# Nanobody design against nitrogen regulatory protein P-II

The target, nitrogen regulatory protein P-II from Novosphingobium: MGEGMTTTDAMIEIRAVIRPARLDPLRAALRQIPEFPGMSVIKIDGCSALWVEQSEPGGIKRDLLDYTPKAMVTIVAPESAVEVLIATIHRIAHTGRMGDGLIWTCRVENFIRITTPA

The starting nanobody, numbered sequentially along the chain: EVQLVESGGGLVQPGGSLRLSCAASGYPVSVLRSGWYRQAPGKGREFVAAITILGRTYYADSVKGRFTISRDNSKNTVYLQMNSLRAEDTAVYYCAAKHLGYPNAEYWGQGTQVTVSS

Structure prediction before any mutation:
Amino acid sequence: MGEGMTTTDAMIEIRAVIRPARLDPLRAALRQIPEFPGMSVIKIDGCSALWVEQSEPGGIKRDLLDYTPKAMVTIVAPESAVEVLIATIHRIAHTGRMGDGLIWTCRVENFIRITTPA
Amino acid sequence: EVQLVESGGGLVQPGGSLRLSCAASGYPVSVLRSGWYRQAPGKGREFVAAITILGRTYYADSVKGRFTISRDNSKNTVYLQMNSLRAEDTAVYYCAAKHLGYPNAEYWGQGTQVTVSS
Repeated sequence: MGEGMTTTDAMIEIRAVIRPARLDPLRAALRQIPEFPGMSVIKIDGCSALWVEQSEPGGIKRDLLDYTPKAMVTIVAPESAVEVLIATIHRIAHTGRMGDGLIWTCRVENFIRITTPA
Repeated sequence: EVQLVESGGGLVQPGGSLRLSCAASGYPVSVLRSGWYRQAPGKGREFVAAITILGRTYYADSVKGRFTISRDNSKNTVYLQMNSLRAEDTAVYYCAAKHLGYPNAEYWGQGTQVTVSS
């Protein structure tokens, strides 16, 4: 039994930028994970650093770097839960094509549940 | 499909060092929990070391302080640096990886022999 980990595990913010169409499947998958604490979603516009080499006379302009709608998912979770959450985001968002998105984490220095009495 | 190929095994004198490599293909190691197990003749397979998606490391007591697991995402490779080798470290070493977003996504290499001759 892994009992002995402190209840004050470091809190980690997981952020993921994914295709908006993946939000519903992701929410469904995450709700099956007991450690899932909930998520926030922000609609954003993303612009990829796509480089397309000119290979034809006359060239194609770099207009291919237009903004596209993306979803940013934010989850704040104890470090012990982060690995399964990241793996689940990757599974649901992954297609193998350009534009699948990114996942990153940040350490949370202070964490307060608003329901905690003042 | 994830494939894992170990290398770096061989014959070494007691007190020597070896570095095992586990080259992964099919998935980025950055989204896999990875580790090393070993099996000595006539014994069961035993845990040696693991590295999480976030880079946290775990070691069996018998190797703690002598072995170091690491990961290089740019080379899609997991390493096991083995220092201060002893006869008891003689075994076939297996690389293992798990995608925690899938219930049965556990992968194993073919193994590499490490022999510490006294």

All structures and binding outcomes here were predicted by computation, not measured.

## Candidate 1

With arginine in place of Pro103 in the nanobody's CDR3, computed binding went down. The proline had made no steady target contact, yet the mutant could not be placed reliably on the target. Contacts did not explain this, though proline's rigid ring may have shaped the loop.

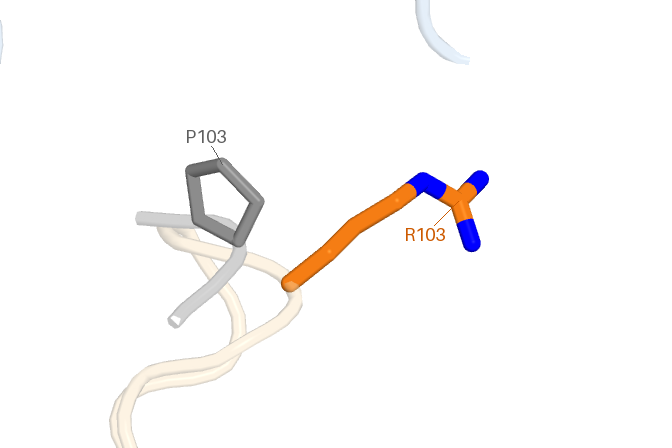
Arginine in place of Pro103, with the old side chain gray and the new one orange; target residues, blue in the close-ups, are too distant to appear here. Each close-up shows one of several predicted models, with close polar atoms joined by dashes; the text goes by what most predictions agree on, which may be fewer bonds.

## Candidate 2

Alanine in place of Tyr102 in CDR3 left computed binding about unchanged. The tyrosine had rested against target Arg91, which alanine only grazed, and the nanobody's Tyr27 lost contact with target His90. The aromatic ring seemed dispensable, but the starting design remained the current lead.

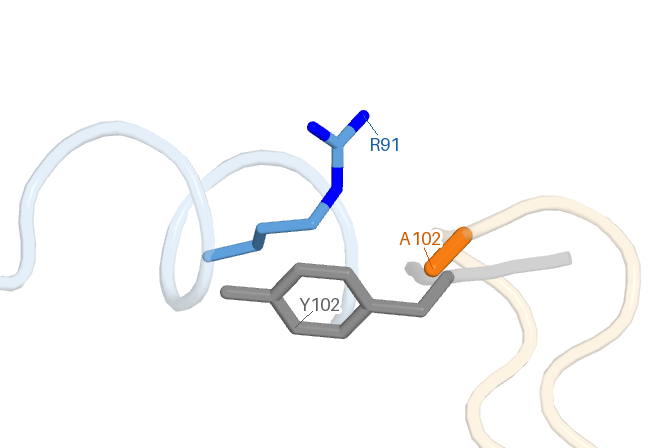
Alanine in place of Tyr102, with target Arg91.

## Candidate 3

Leucine in place of His99 in CDR3 was predicted to diminish binding. Histidine had lain against target Ala87, whereas the mutant had no dependable bound structure. Although leucine could suit an alanine neighbor, the site may have needed histidine's flat, polar ring.

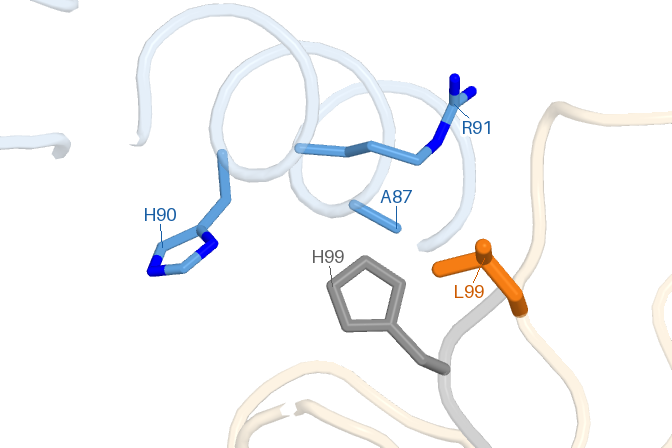
Leucine in place of His99, with target Ala87, His90 and Arg91.

## Candidate 4

Computed binding went down with alanine in place of Ile53 in CDR2. Isoleucine had both touched target Glu83 and formed a backbone hydrogen bond to it, and the mutant's position was uncertain. Since alanine retains the backbone groups, the loss of nonpolar bulk was the likelier cause.

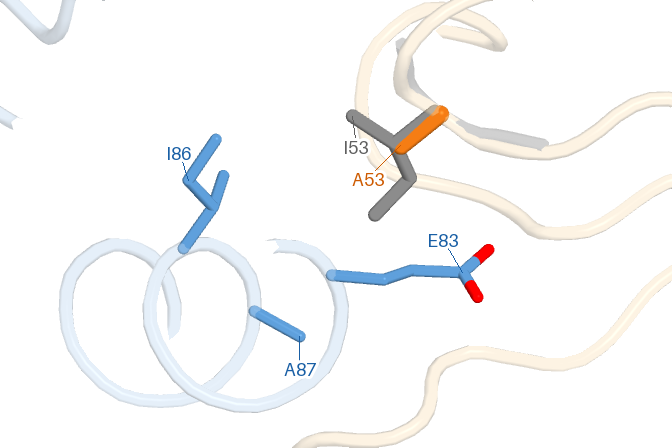
Alanine in place of Ile53, with target Glu83, Ile86 and Ala87.

## Candidate 5

Lysine in place of Leu100 in CDR3 was predicted to diminish binding. Leucine had covered target Glu83 and Val84, and no convincing complex emerged with lysine. A positive charge might seem attractive near a glutamate, but this position apparently favored a nonpolar side chain.

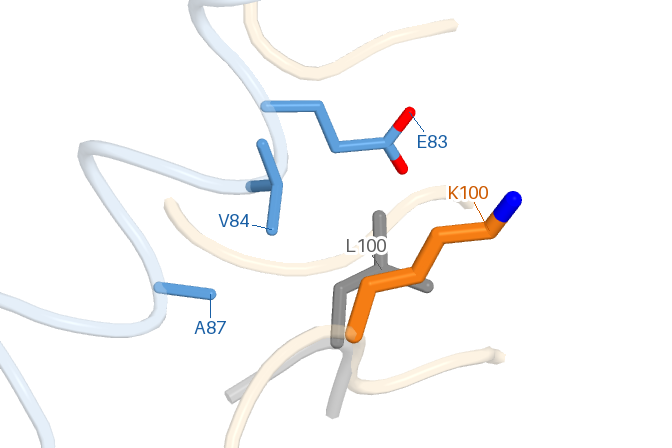
Lysine in place of Leu100, with target Glu83, Val84 and Ala87.

## Candidate 6

With leucine in place of Gly101 in CDR3, computed binding went down. The glycine backbone had hydrogen-bonded to target Arg91, while the mutant found no well-defined placement. Glycine allows close approach and unusual backbone angles, and a side chain could have interfered with either.

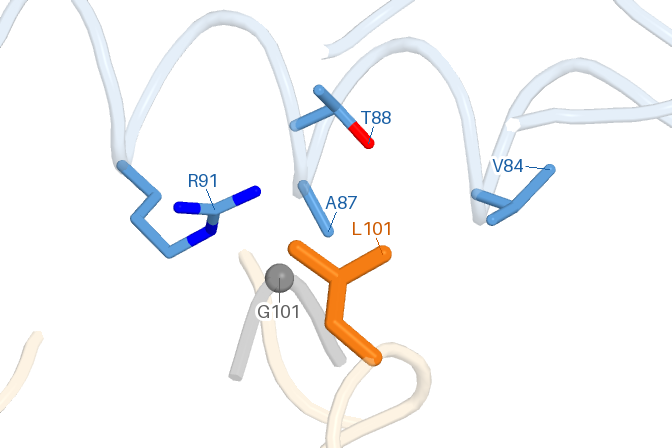
Leucine in place of Gly101, with target Val84, Ala87, Thr88 and Arg91.

## Candidate 7

Glutamate in place of Pro103 in CDR3 was predicted to diminish binding. Again, changing a residue with no steady target contact left the complex uncertain. The similar results with opposite charges suggested that losing proline's backbone constraint mattered more than the sign of the charge.

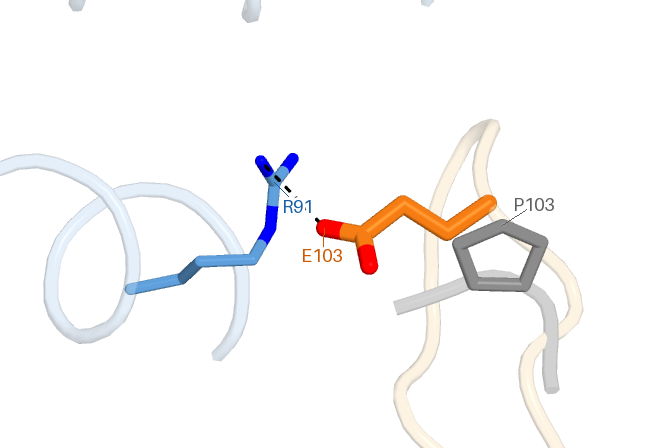
Glutamate in place of Pro103, with target Arg91.

## Candidate 8

Computed binding went down with methionine in place of Arg56 in CDR2. Arginine had only brushed target Glu79, yet the mutant lacked a trustworthy bound structure. So light a contact explained little, although attraction to the acidic residue may have helped from a distance.

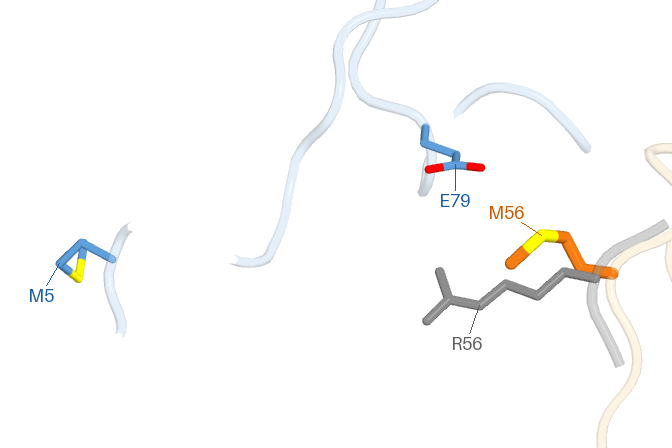
Methionine in place of Arg56, with target Met5 and Glu79.

## Candidate 9

Threonine in place of Ile53 in CDR2 was predicted to diminish binding. Isoleucine's contact and backbone hydrogen bond with target Glu83 gave way to an unresolved placement. Threonine branches like isoleucine but is smaller and polar, so this result, like alanine's, pointed to a need for hydrophobic bulk.

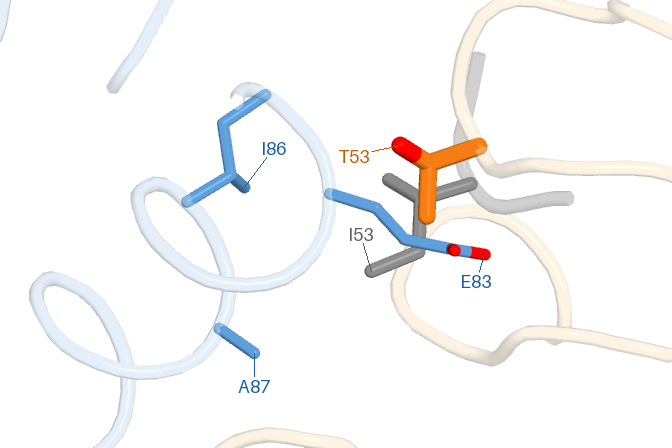
Threonine in place of Ile53, with target Glu83, Ile86 and Ala87.

## Candidate 10

With phenylalanine in place of Tyr27 in CDR1, computed binding went up. Tyrosine had leaned on target His90, and phenylalanine kept that contact while also reaching His94. In CDR2, Ile53 gained contact with target Ile86, and Leu54 with target Glu79. Removing the hydroxyl may have let the ring settle between the histidines and the whole nanobody sit more closely. This candidate became the current lead.

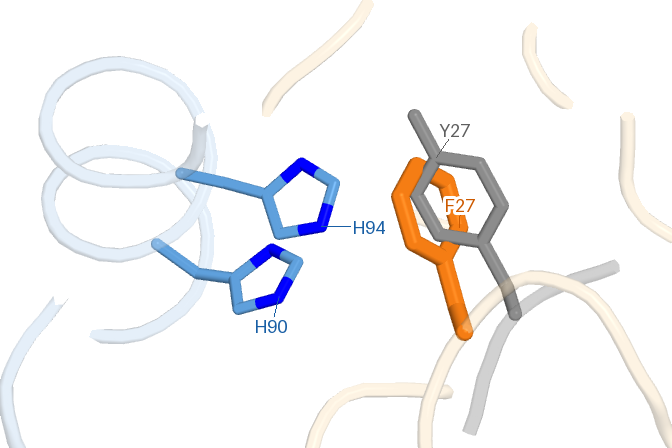
Phenylalanine in place of Tyr27, with target His90 and His94.

## Candidate 11

Glutamate in place of His99 in CDR3 was predicted to diminish binding sharply. In the current lead, histidine touched target Ala87 and His90 and hydrogen-bonded to the latter; the mutant could not be positioned reliably. As neither leucine nor glutamate substituted well, the combination of ring shape and hydrogen bonding probably mattered.

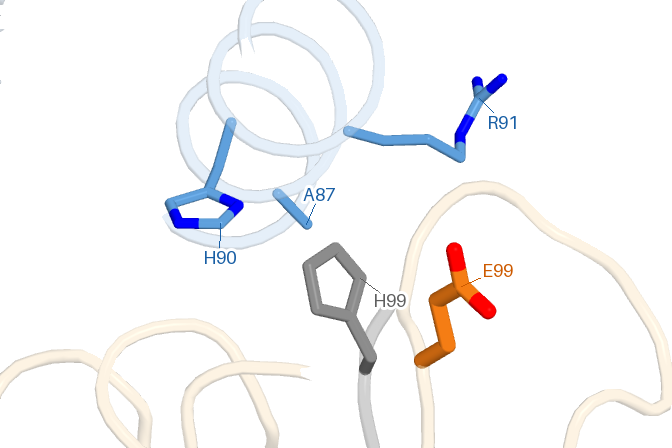
Glutamate in place of His99, with target Ala87, His90 and Arg91.

## Candidate 12

Computed binding went down steeply with methionine in place of Val31 in CDR1. Both side chains met target His90, but the nanobody's Leu54 lost contact with target Glu79. The longer methionine may have shifted the nanobody enough to loosen another part of the interface.

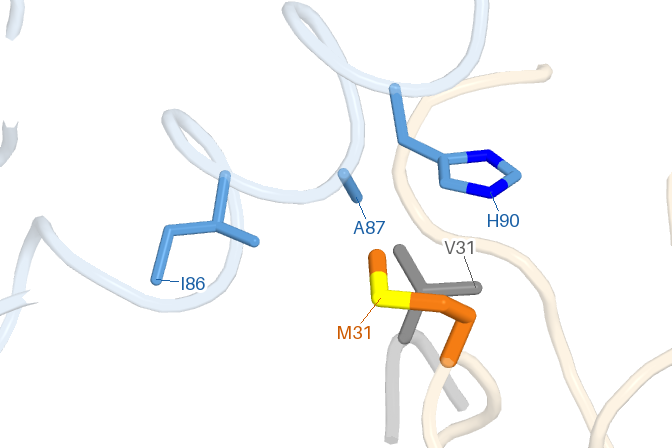
Methionine in place of Val31, with target Ile86, Ala87 and His90.

## Candidate 13

Isoleucine in place of Leu100 in CDR3 was predicted to boost binding. In the current lead, leucine rested only on target Glu83, whereas isoleucine also reached Val84 and Ala87. The nanobody's Thr52 gained a hydrogen bond to target Glu83 as well. Branching nearer the backbone apparently fitted this largely nonpolar stretch of helix better at the same size. The mutation joined Phe27 in the current lead.

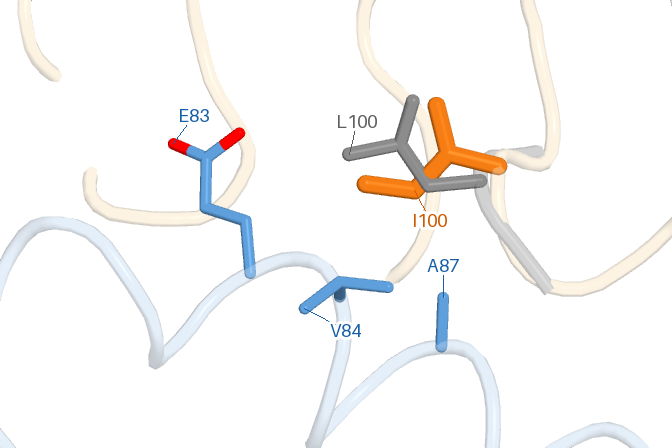
Isoleucine in place of Leu100, with target Glu83, Val84 and Ala87.

## Candidate 14

With glutamate in place of His99, now alongside Ile100, computed binding again went down sharply. Histidine had touched target Ala87 and hydrogen-bonded to His90, and the mutant yielded no credible complex. The changed neighbor evidently did not make up for losing the ring.

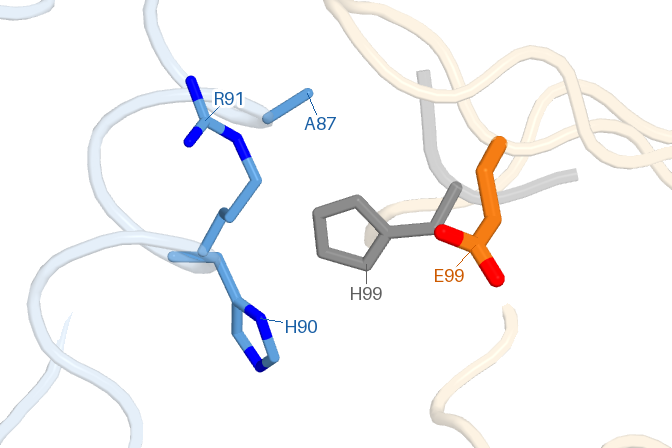
Glutamate in place of His99, with target Ala87, His90 and Arg91.

## Candidate 15

Computed binding went up with tyrosine in place of Thr52 in CDR2. Threonine had hydrogen-bonded to target Glu83, while tyrosine lay against that residue instead. A broad ring covering the glutamate may have been worth more than a hydrogen bond for which water could compete. The current lead now carried Phe27, Tyr52 and Ile100.

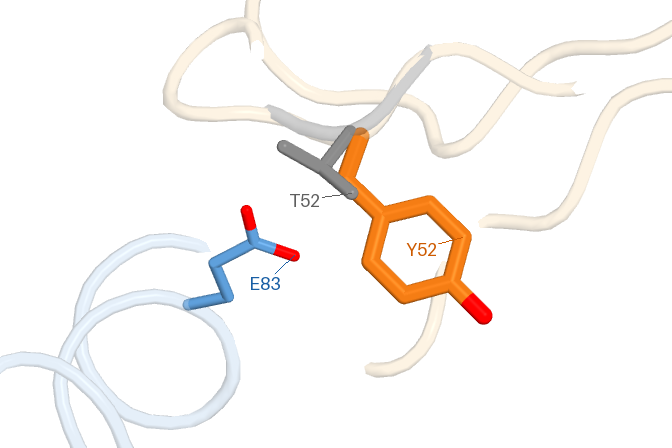
Tyrosine in place of Thr52, with target Glu83.

## Candidate 16

Glutamate in place of Tyr52 in CDR2 was predicted to diminish binding. Like tyrosine, it contacted target Glu83, but it brought a negative charge close to that acidic side chain. Repulsion, together with the loss of the ring's surface, was the likely reason.

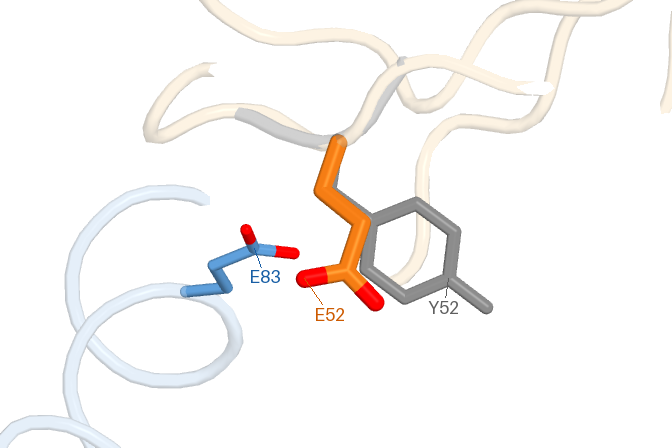
Glutamate in place of Tyr52, with target Glu83.

## Candidate 17

With alanine in place of Val31 in CDR1, computed binding went down steeply. Valine had nestled against target His90, and the mutant's placement was unreliable. Taken with the methionine result, this suggested a closely fitted space that alanine underfilled and methionine crowded.

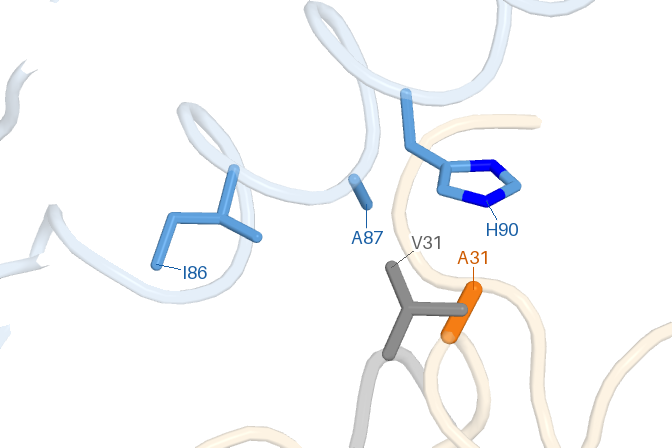
Alanine in place of Val31, with target Ile86, Ala87 and His90.

## Candidate 18

Tryptophan in place of Tyr102 in CDR3 was predicted to diminish binding. Both rings lay against target Arg91, so the contacts offered no explanation. Because alanine had been tolerated in the starting design, the position may have accepted less bulk more readily than more.

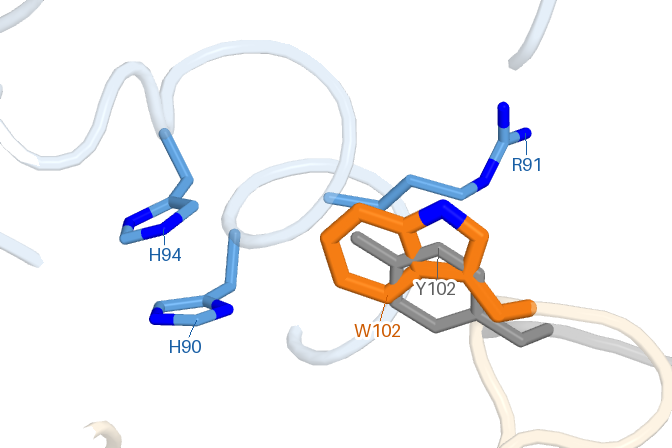
Tryptophan in place of Tyr102, with target His90, Arg91 and His94.

## Candidate 19

Computed binding went down sharply with methionine in place of Val31, this time alongside Tyr52 and Ile100. Valine had touched target His90, while the mutant had no well-supported position on the target. The repeated result strengthened the inference that this site needed a compact, branched side chain.

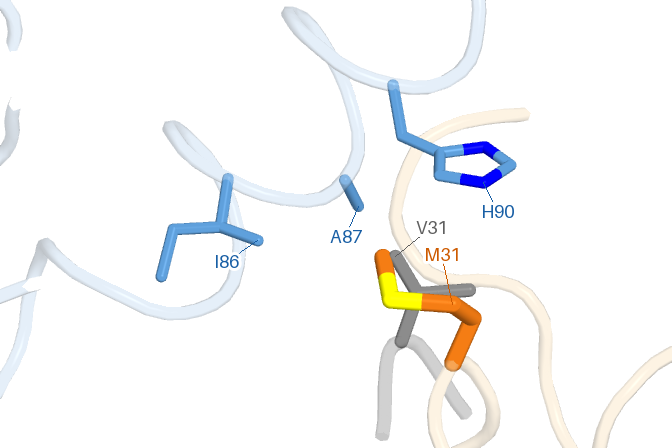
Methionine in place of Val31, with target Ile86, Ala87 and His90.

## The resulting design

Candidate 15 was the best overall, with phenylalanine in place of Tyr27, tyrosine in place of Thr52 and isoleucine in place of Leu100. Its computed binding was far above that of the starting nanobody, although its interface was predicted with only moderate confidence.

Its sequence: EVQLVESGGGLVQPGGSLRLSCAASGFPVSVLRSGWYRQAPGKGREFVAAIYILGRTYYADSVKGRFTISRDNSKNTVYLQMNSLRAEDTAVYYCAAKHIGYPNAEYWGQGTQVTVSS

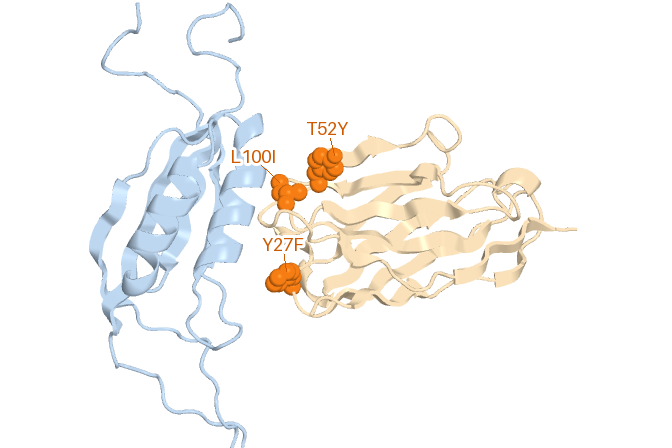
The whole final complex, with the target pale blue, the nanobody pale orange and the side chains that differ from the start as orange spheres.

## What the predictions favored

The modelled site ran along the target's helical residues from Glu79 to Arg91 and on to His94 in a loop. Around target Glu83, the predictions favored an uncharged aromatic ring at nanobody position 52 and isoleucine at positions 53 and 100, the former reaching target Ile86 and the latter Val84 and Ala87. The nanobody's Arg33 supplied a salt bridge to Glu83, and its Leu54 spanned target Glu79, Val82 and Glu83, though neither was varied. The backbones of Ile53 and Leu54 also hydrogen-bonded to that central glutamate.

Around target His90, the predictions favored close shape matching: phenylalanine at nanobody position 27, valine at 31 and a hydrogen-bonding histidine at 99. Near target Arg91, they favored keeping the nanobody's Gly101 for its backbone hydrogen bond, while the ring of Tyr102 seemed less important. The nanobody's Pro103 and Arg56 were worth retaining despite little direct contact.

The predictions argued against a negative charge at nanobody position 52, a smaller residue at 53, lysine at 100, leucine or glutamate at 99, a change of size at 31, and added bulk at 101 or 102.